# A minibinder interface on a Deinococcus redoxin domain-containing protein

The binder covered a mostly helical surface of a redoxin domain-containing protein from Deinococcus, where nonpolar side chains lay alongside arginines and accessible backbone groups. All structures and changes in binding were computed, and none was measured.

Target sequence: MHAWLEVGQVAPDFVLPALGGGDVRLSALRERRMWLSFNRQSTCAICNPRHAAVIATQSYLAPLGIQTVIIWGSPVADLALGIRRQRPQYPVLADPDDHTYARYGLTHSLRGTRDPRNLSTIMQGFAMMGAAALKSDGDLLRMPAELLIGPDGVIERAHYAAFGTNFLPLEDVIAWSQGGDLP

Starting binder sequence: MERELTDEERERQYRRSKKAMKQILAFLKRQRKNGVPIDPKLADYLRSIFAELDEEGLAALDEILRR

Folding the sequences together gives this model.
Amino acid sequence: MHAWLEVGQVAPDFVLPALGGGDVRLSALRERRMWLSFNRQSTCAICNPRHAAVIATQSYLAPLGIQTVIIWGSPVADLALGIRRQRPQYPVLADPDDHTYARYGLTHSLRGTRDPRNLSTIMQGFAMMGAAALKSDGDLLRMPAELLIGPDGVIERAHYAAFGTNFLPLEDVIAWSQGGDLP
Amino acid sequence: MERELTDEERERQYRRSKKAMKQILAFLKRQRKNGVPIDPKLADYLRSIFAELDEEGLAALDEILRR
């Protein structure tokens, strides 16, 4: 079983297929600060409202040179059906076999995913997605995580969710972006 | 790690969760009326959450899913 990664560790490298074609290697994106987010499945009612919020931050974060990278547990074909319509301007990667999730210490949690605190976001996702939210494309027990990574590839913040909708607060990402943007 | 919630914080979260549960039930009832199938894994997942929250809500969910 892989442990959670910690601040000060080098983020493990990987190569994953990308929405739109081709593969992306994490180490090829170094030299920029990175917001790396491990989501759940692309039809997930929890993750879609979050992804819309992440897209909304890009007009602020991208000009600061911050590279957002989002990983989904769905096959690439399924990302094209739902996530492409949101038109993300950053790499959106697929890890349907869980190999990279496991290397980052991400686990499954019955308690975390069954927490009633998730219901508000589930309802938001149902409202956003309509009937599409009722077709699950995968693993409902997967827990999300988010990492803030410096330009040297070293982890500066690691946030492993305690319950399915316990995302890294956007205000924390914004604060982090402001603390290092002037070198 | 997650800190312990106060009693007041727990009560607020409970009320928000119950409100969301009622909205989900109304949404699912409309989808079933329109003939939209609900993935069995999603149904089981929702049952597991409702079971931790409210017996009446769980019973309402089971009734919707039977139809």

In the 67-residue binder, helix 1 lay across target L119, M123 and F126, the following loop met target L134, and helix 2 ran back toward target R114 and P116. Each candidate carried one or more swaps made on the current lead, the best design up to that point.

## The two helices

As a result of R16K/L28M, predicted affinity was neither gained nor lost, and the starting design remained the lead. In helix 1, K16 settled against target S120, which arginine had only grazed, while M28 kept little of leucine's contact with target L134. The two effects may have offset each other.

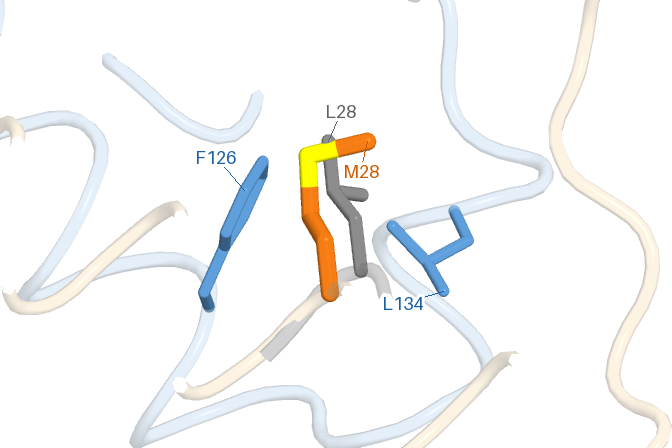
L28M beside target F126 and L134, with the old side chain in gray, the new one in orange and target residues in blue. Only one of the repeated predictions is pictured each time, with dashes for its possible hydrogen bonds; only those that persist from model to model count as bonds in the text.

Candidate Q23I was predicted to be affinity-preserving and was not kept. Isoleucine lay against target M123 as glutamine had, and M123 traded its contact with binder F27 for one with binder A20.

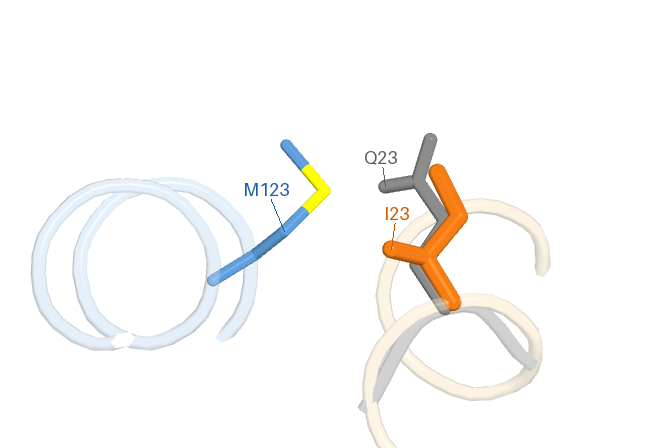
Q23I beside target M123.

E52L was flagged as a predicted affinity gain and became the current lead. In helix 2, glutamate had touched only target P116, whereas leucine also reached target R114. A nonpolar side chain probably suited the proline ring and the hydrocarbon stem of the arginine, with which glutamate had formed no salt bridge.

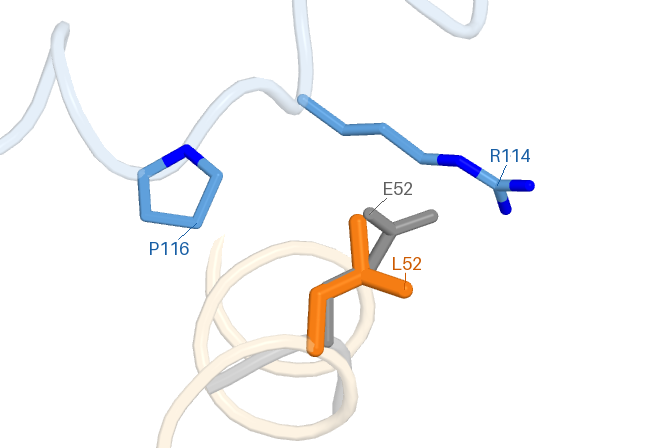
E52L with target R114 and P116.

## Helix 2 and the N-terminus

L42T was expected to leave binding as it was, so the lead stood. Near the start of helix 2, threonine kept leucine's contact with target L134 and added a hydrogen bond to its backbone, perhaps compensating for lost contact with target F126.

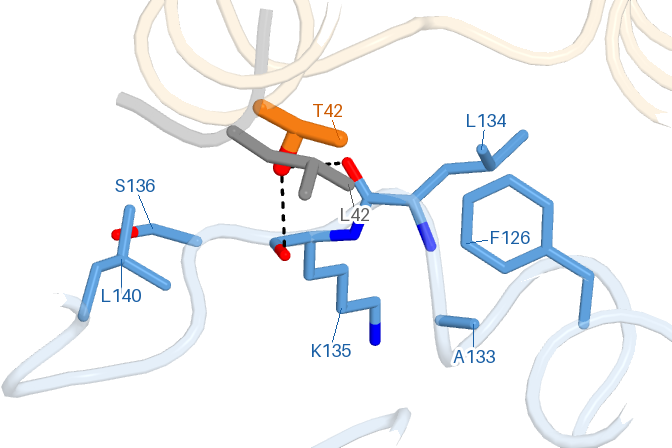
L42T among target F126, L134 and neighboring residues.

Benchmarked against the current lead, M1N/L42I ranked higher for predicted binding, and both swaps were carried forward. Binder N1 merely brushed target Y160, where methionine had lacked a stable partner. Binder I42 gave up target F126 but held L134 and added K135 and L140. Nearby, binder I38 met target L134, and binder D39 gained a hydrogen bond to the backbone of target S136. A better-seated loop was a plausible cause, although neither swap was tested alone.

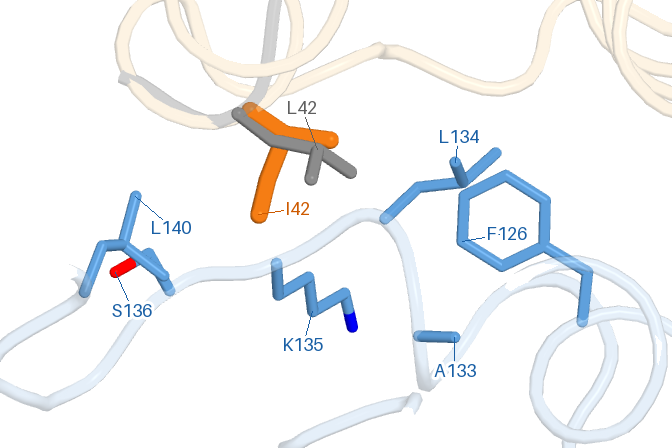
L42I among target F126, L134, K135, S136 and L140.

The modelled grip of A20S/Y45M/I49T on the target tightened, making it the current lead. Binder S20 kept alanine's contacts with target L119 and S120. Binder M45 held target I122 but lost tyrosine's packing and backbone hydrogen bond at target T113. Binder T49 preserved isoleucine's contacts with target R114, P116 and L119 while adding a hydrogen bond to the R114 backbone. That bond may have helped, but the gain belonged to the three swaps together.

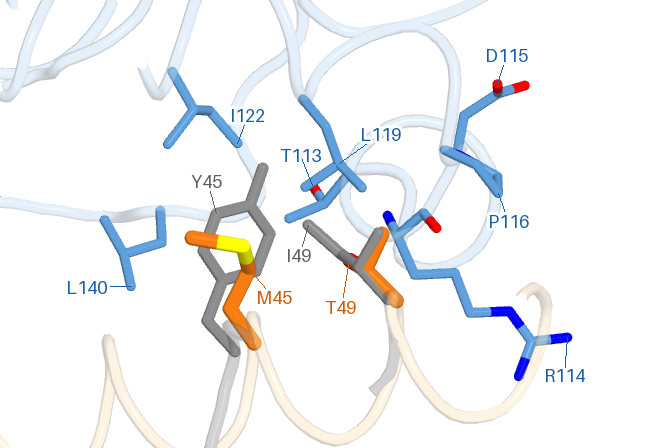
I49T and Y45M with target T113, R114, P116, L119 and I122.

## Around target P116, L119 and I122

With S17K/L53V, predicted affinity neither rose nor fell, and the pair was dropped. Binder K17 lost serine's hydrogen bond to the backbone of target P116 but reached target L119, while V53 stayed against P116 as leucine had. The salt bridge from binder E2 to target R117 also disappeared.

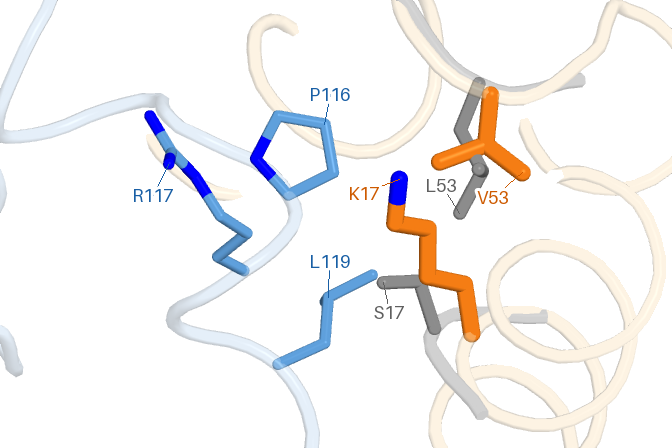
S17K and L53V with target P116, R117 and L119.

Candidate V36I/K41R/F50W was classed as affinity-lowering in the predictions and was set aside. Binder I36 still met target A131, and R41 replaced lysine's glancing contacts with a hydrogen bond to the backbone of target S136. However, W50 largely lost phenylalanine's contact with target L119, and binder M45 left target I122. The bulkier tryptophan may have fitted poorly, though its effect was not isolated.

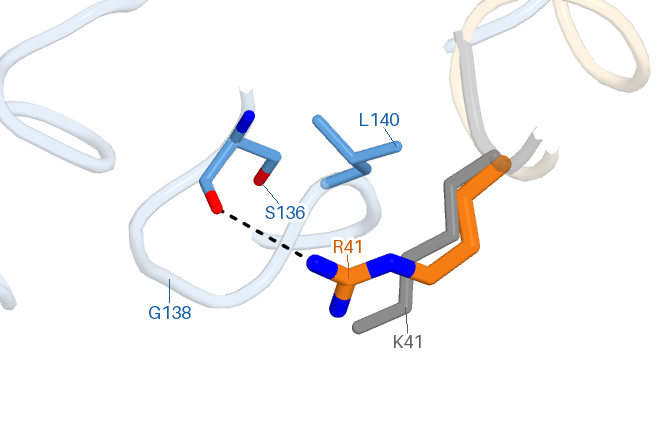
K41R with target S136, G138 and L140.

S20A/P37A/L53M was flagged as making no appreciable difference to predicted affinity, leaving the lead in place. Binder A20 retained target L119 and S120, A37 skimmed target L134 as proline had, and M53 added target L119 to the existing P116 contact. This suggested that the serine hydroxyl at position 20 was dispensable.

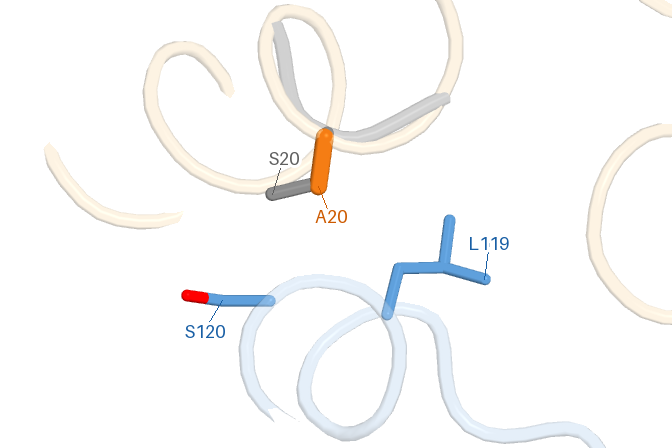
S20A beside target L119 and S120.

L46E was expected to weaken binding and was rejected. Leucine had only lightly touched target L119 and F126, and glutamate made similarly faint contacts with these and I122. Binder M45 again lost target I122, and binder L28 lost target L134. A carboxylate probably paid a price for shedding water in these nonpolar surroundings, with no opposite charge to pair with.

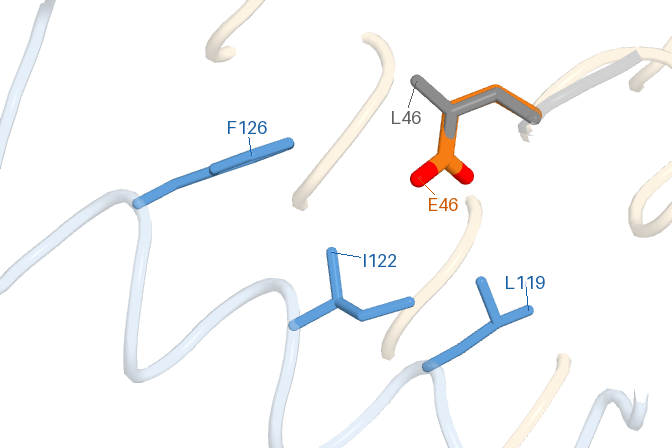
L46E near target L119, I122 and F126.

## The N-terminus and the far end of helix 1

Set against the current lead, E2I ranked about equally for predicted binding and was not adopted. Isoleucine gave up the salt bridge to target R117 and found no lasting partner. The ion pair apparently contributed little, as is common where water competes for both charges.

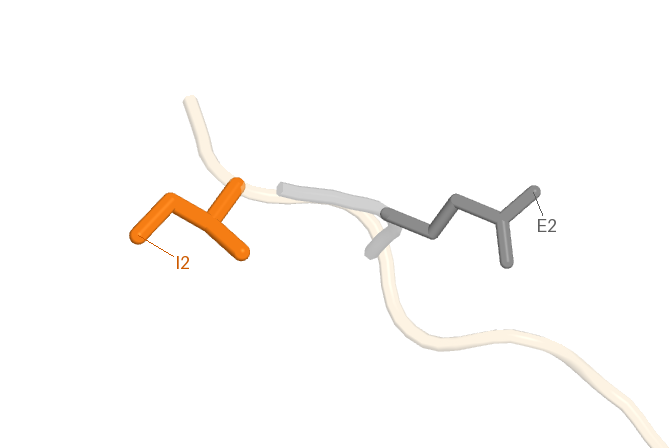
E2I, with the old binder laid onto the new pose and no target residue close enough to draw.

The computed grip of the L28K candidate loosened drastically, and the lead was retained. Leucine had rested against target L134, but the lysine variant could not be placed reliably on the target, so its contacts were unknown. Since methionine had been tolerated here, introducing a charge at a nonpolar site was the likely problem.

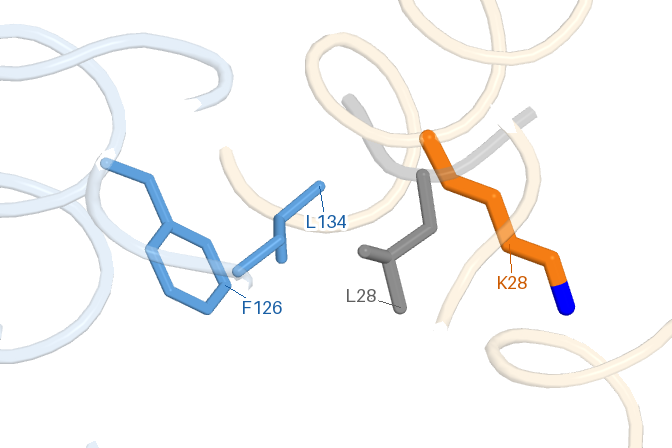
L28K laid onto the earlier design's pose, near target F126 and L134.

As a result of F27L/M45F, a large amount of predicted affinity was lost, and neither swap was kept. Binder L27 held target G130 and L134 and added A131, but lacked the ring's contacts with M123 and F126. Binder F45 reached target T113 and F126 as well as I122. The binder shifted as a whole, breaking the hydrogen bond from its S17 to the backbone of target P116. Removing one aromatic ring, adding the other, or both could have unseated it.

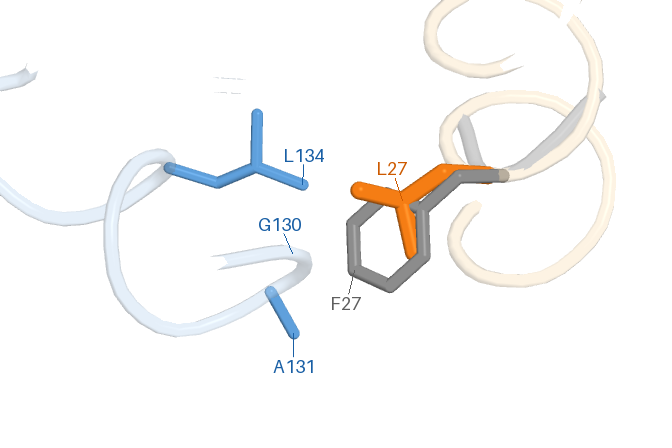
F27L with target G130, A131 and L134, the old binder laid onto the new pose.

Candidate N1F was annotated as preserving predicted affinity and was not carried forward. Neither asparagine nor phenylalanine engaged the target consistently, and the salt bridge between binder E2 and target R117 again vanished without evident cost.

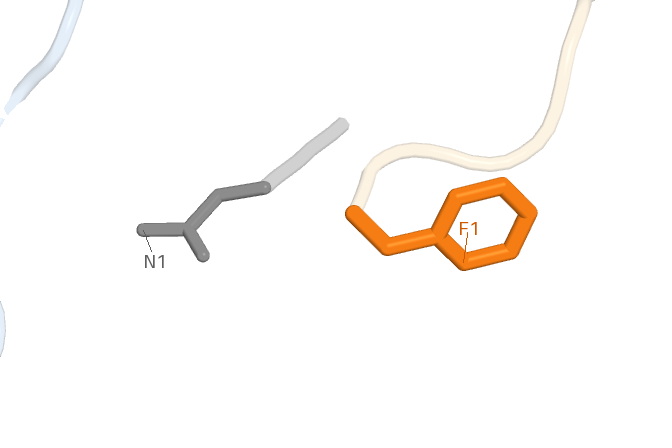
N1F, with the old binder overlaid on the new pose and no target residue within drawing range.

## The flanks and center of the interface

S17M/S48W was flagged as neutral for predicted affinity, so the lead was unchanged. Binder M17 exchanged the hydrogen bond to the target P116 backbone for contact with target R117, while W48 added target L110 to serine's contact with R114. The extra bulk brought no apparent net benefit.

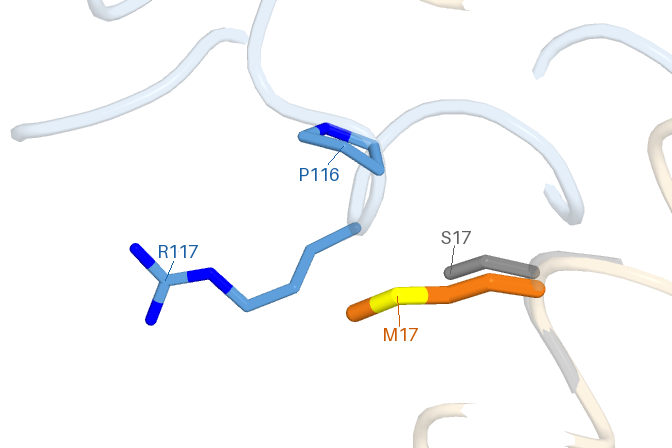
S17M beside target P116 and R117.

Q31K/P37G was expected to leave binding much the same and was passed over. Binder K31 lay against target L134 as glutamine had, and G37, like proline, scarcely reached it. Binder V36 and I38 lost their respective contacts with target A131 and L134, suggesting some tolerance in the loop.

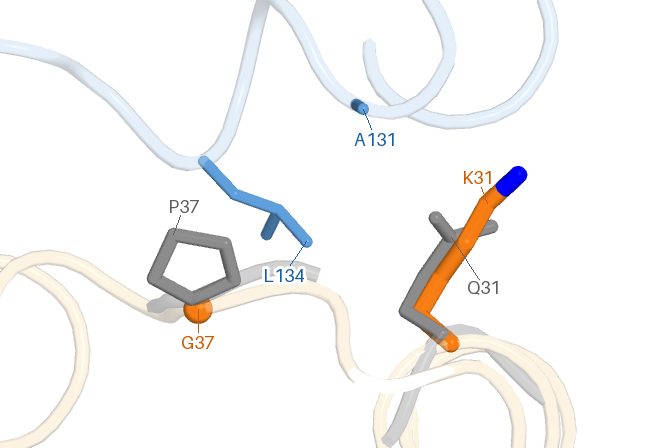
Q31K and P37G with target A131 and L134.

Compared with the current lead, I24L/K41F/L46M ranked lower for predicted binding and was discarded. Binder L24 kept isoleucine's contacts with target L119, I122, M123 and F126. Previously faint contacts grew firmer, with F41 against target L140 and L141 and M46 against target F126. Among the losses elsewhere, binder M45 moved from target I122 toward L110 and T113. The contacts did not identify which swap was responsible.

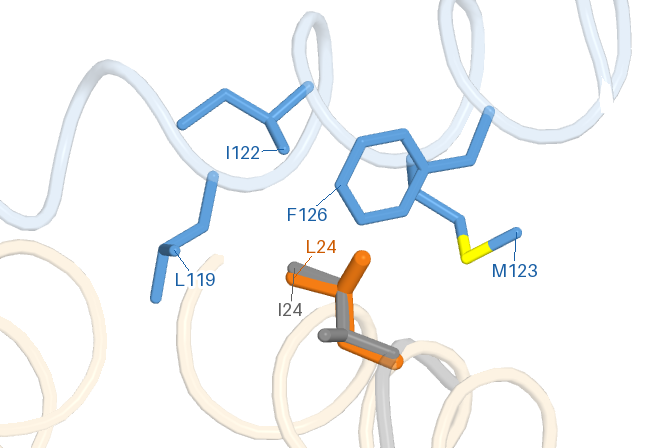
I24L among target L119, I122, M123 and F126.

## The whole interface

The best design overall carried M1N/A20S/L42I/Y45M/I49T/E52L. It ranked far above the starting design for predicted binding, and its interface was modelled with confidence.

Final binder sequence: NERELTDEERERQYRRSKKSMKQILAFLKRQRKNGVPIDPKIADMLRSTFALLDEEGLAALDEILRR

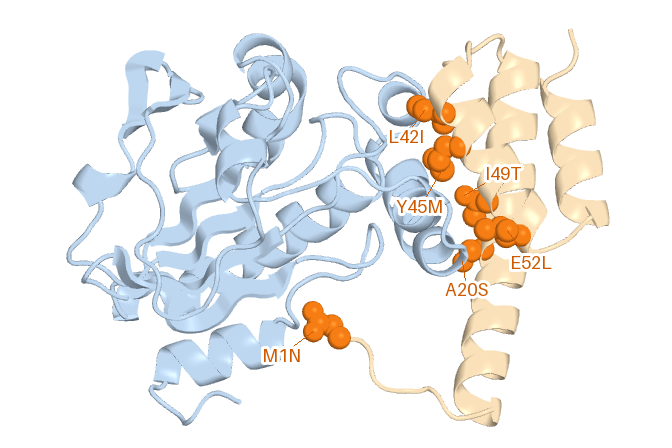
The final complex, with the target in pale blue, the binder in pale orange and side chains that differ from the start as orange spheres.

The predictions favored a nonpolar center, with binder I24, F27 and L28 covering the target surface from L119 to L134 and binder F50 against L119. On one side, they favored leucine at binder position 52 against target R114 and P116. On the other, the preferred designs placed binder I42 against target L134 and K135, with binder D39 hydrogen-bonded to the neighboring target backbone. Binder T49, which combined packing with a backbone hydrogen bond, and M45, which met target I122, also belonged to the favored arrangement, although they, like I42, arrived only alongside other swaps.

The predictions argued against lysine at binder position 28, glutamate at 46, and the F27L/M45F pair. They also suggested caution with tryptophan at 50 and with changes that pull binder M45 off target I122, a recurring feature of weaker-ranked candidates that was not shown to be the cause. Binder positions 1, 2, 17, 23, 37 and 53 tolerated the swaps tried, and added bulk or a salt bridge at the edge appeared to matter less than well-fitted, uncharged side chains in the center.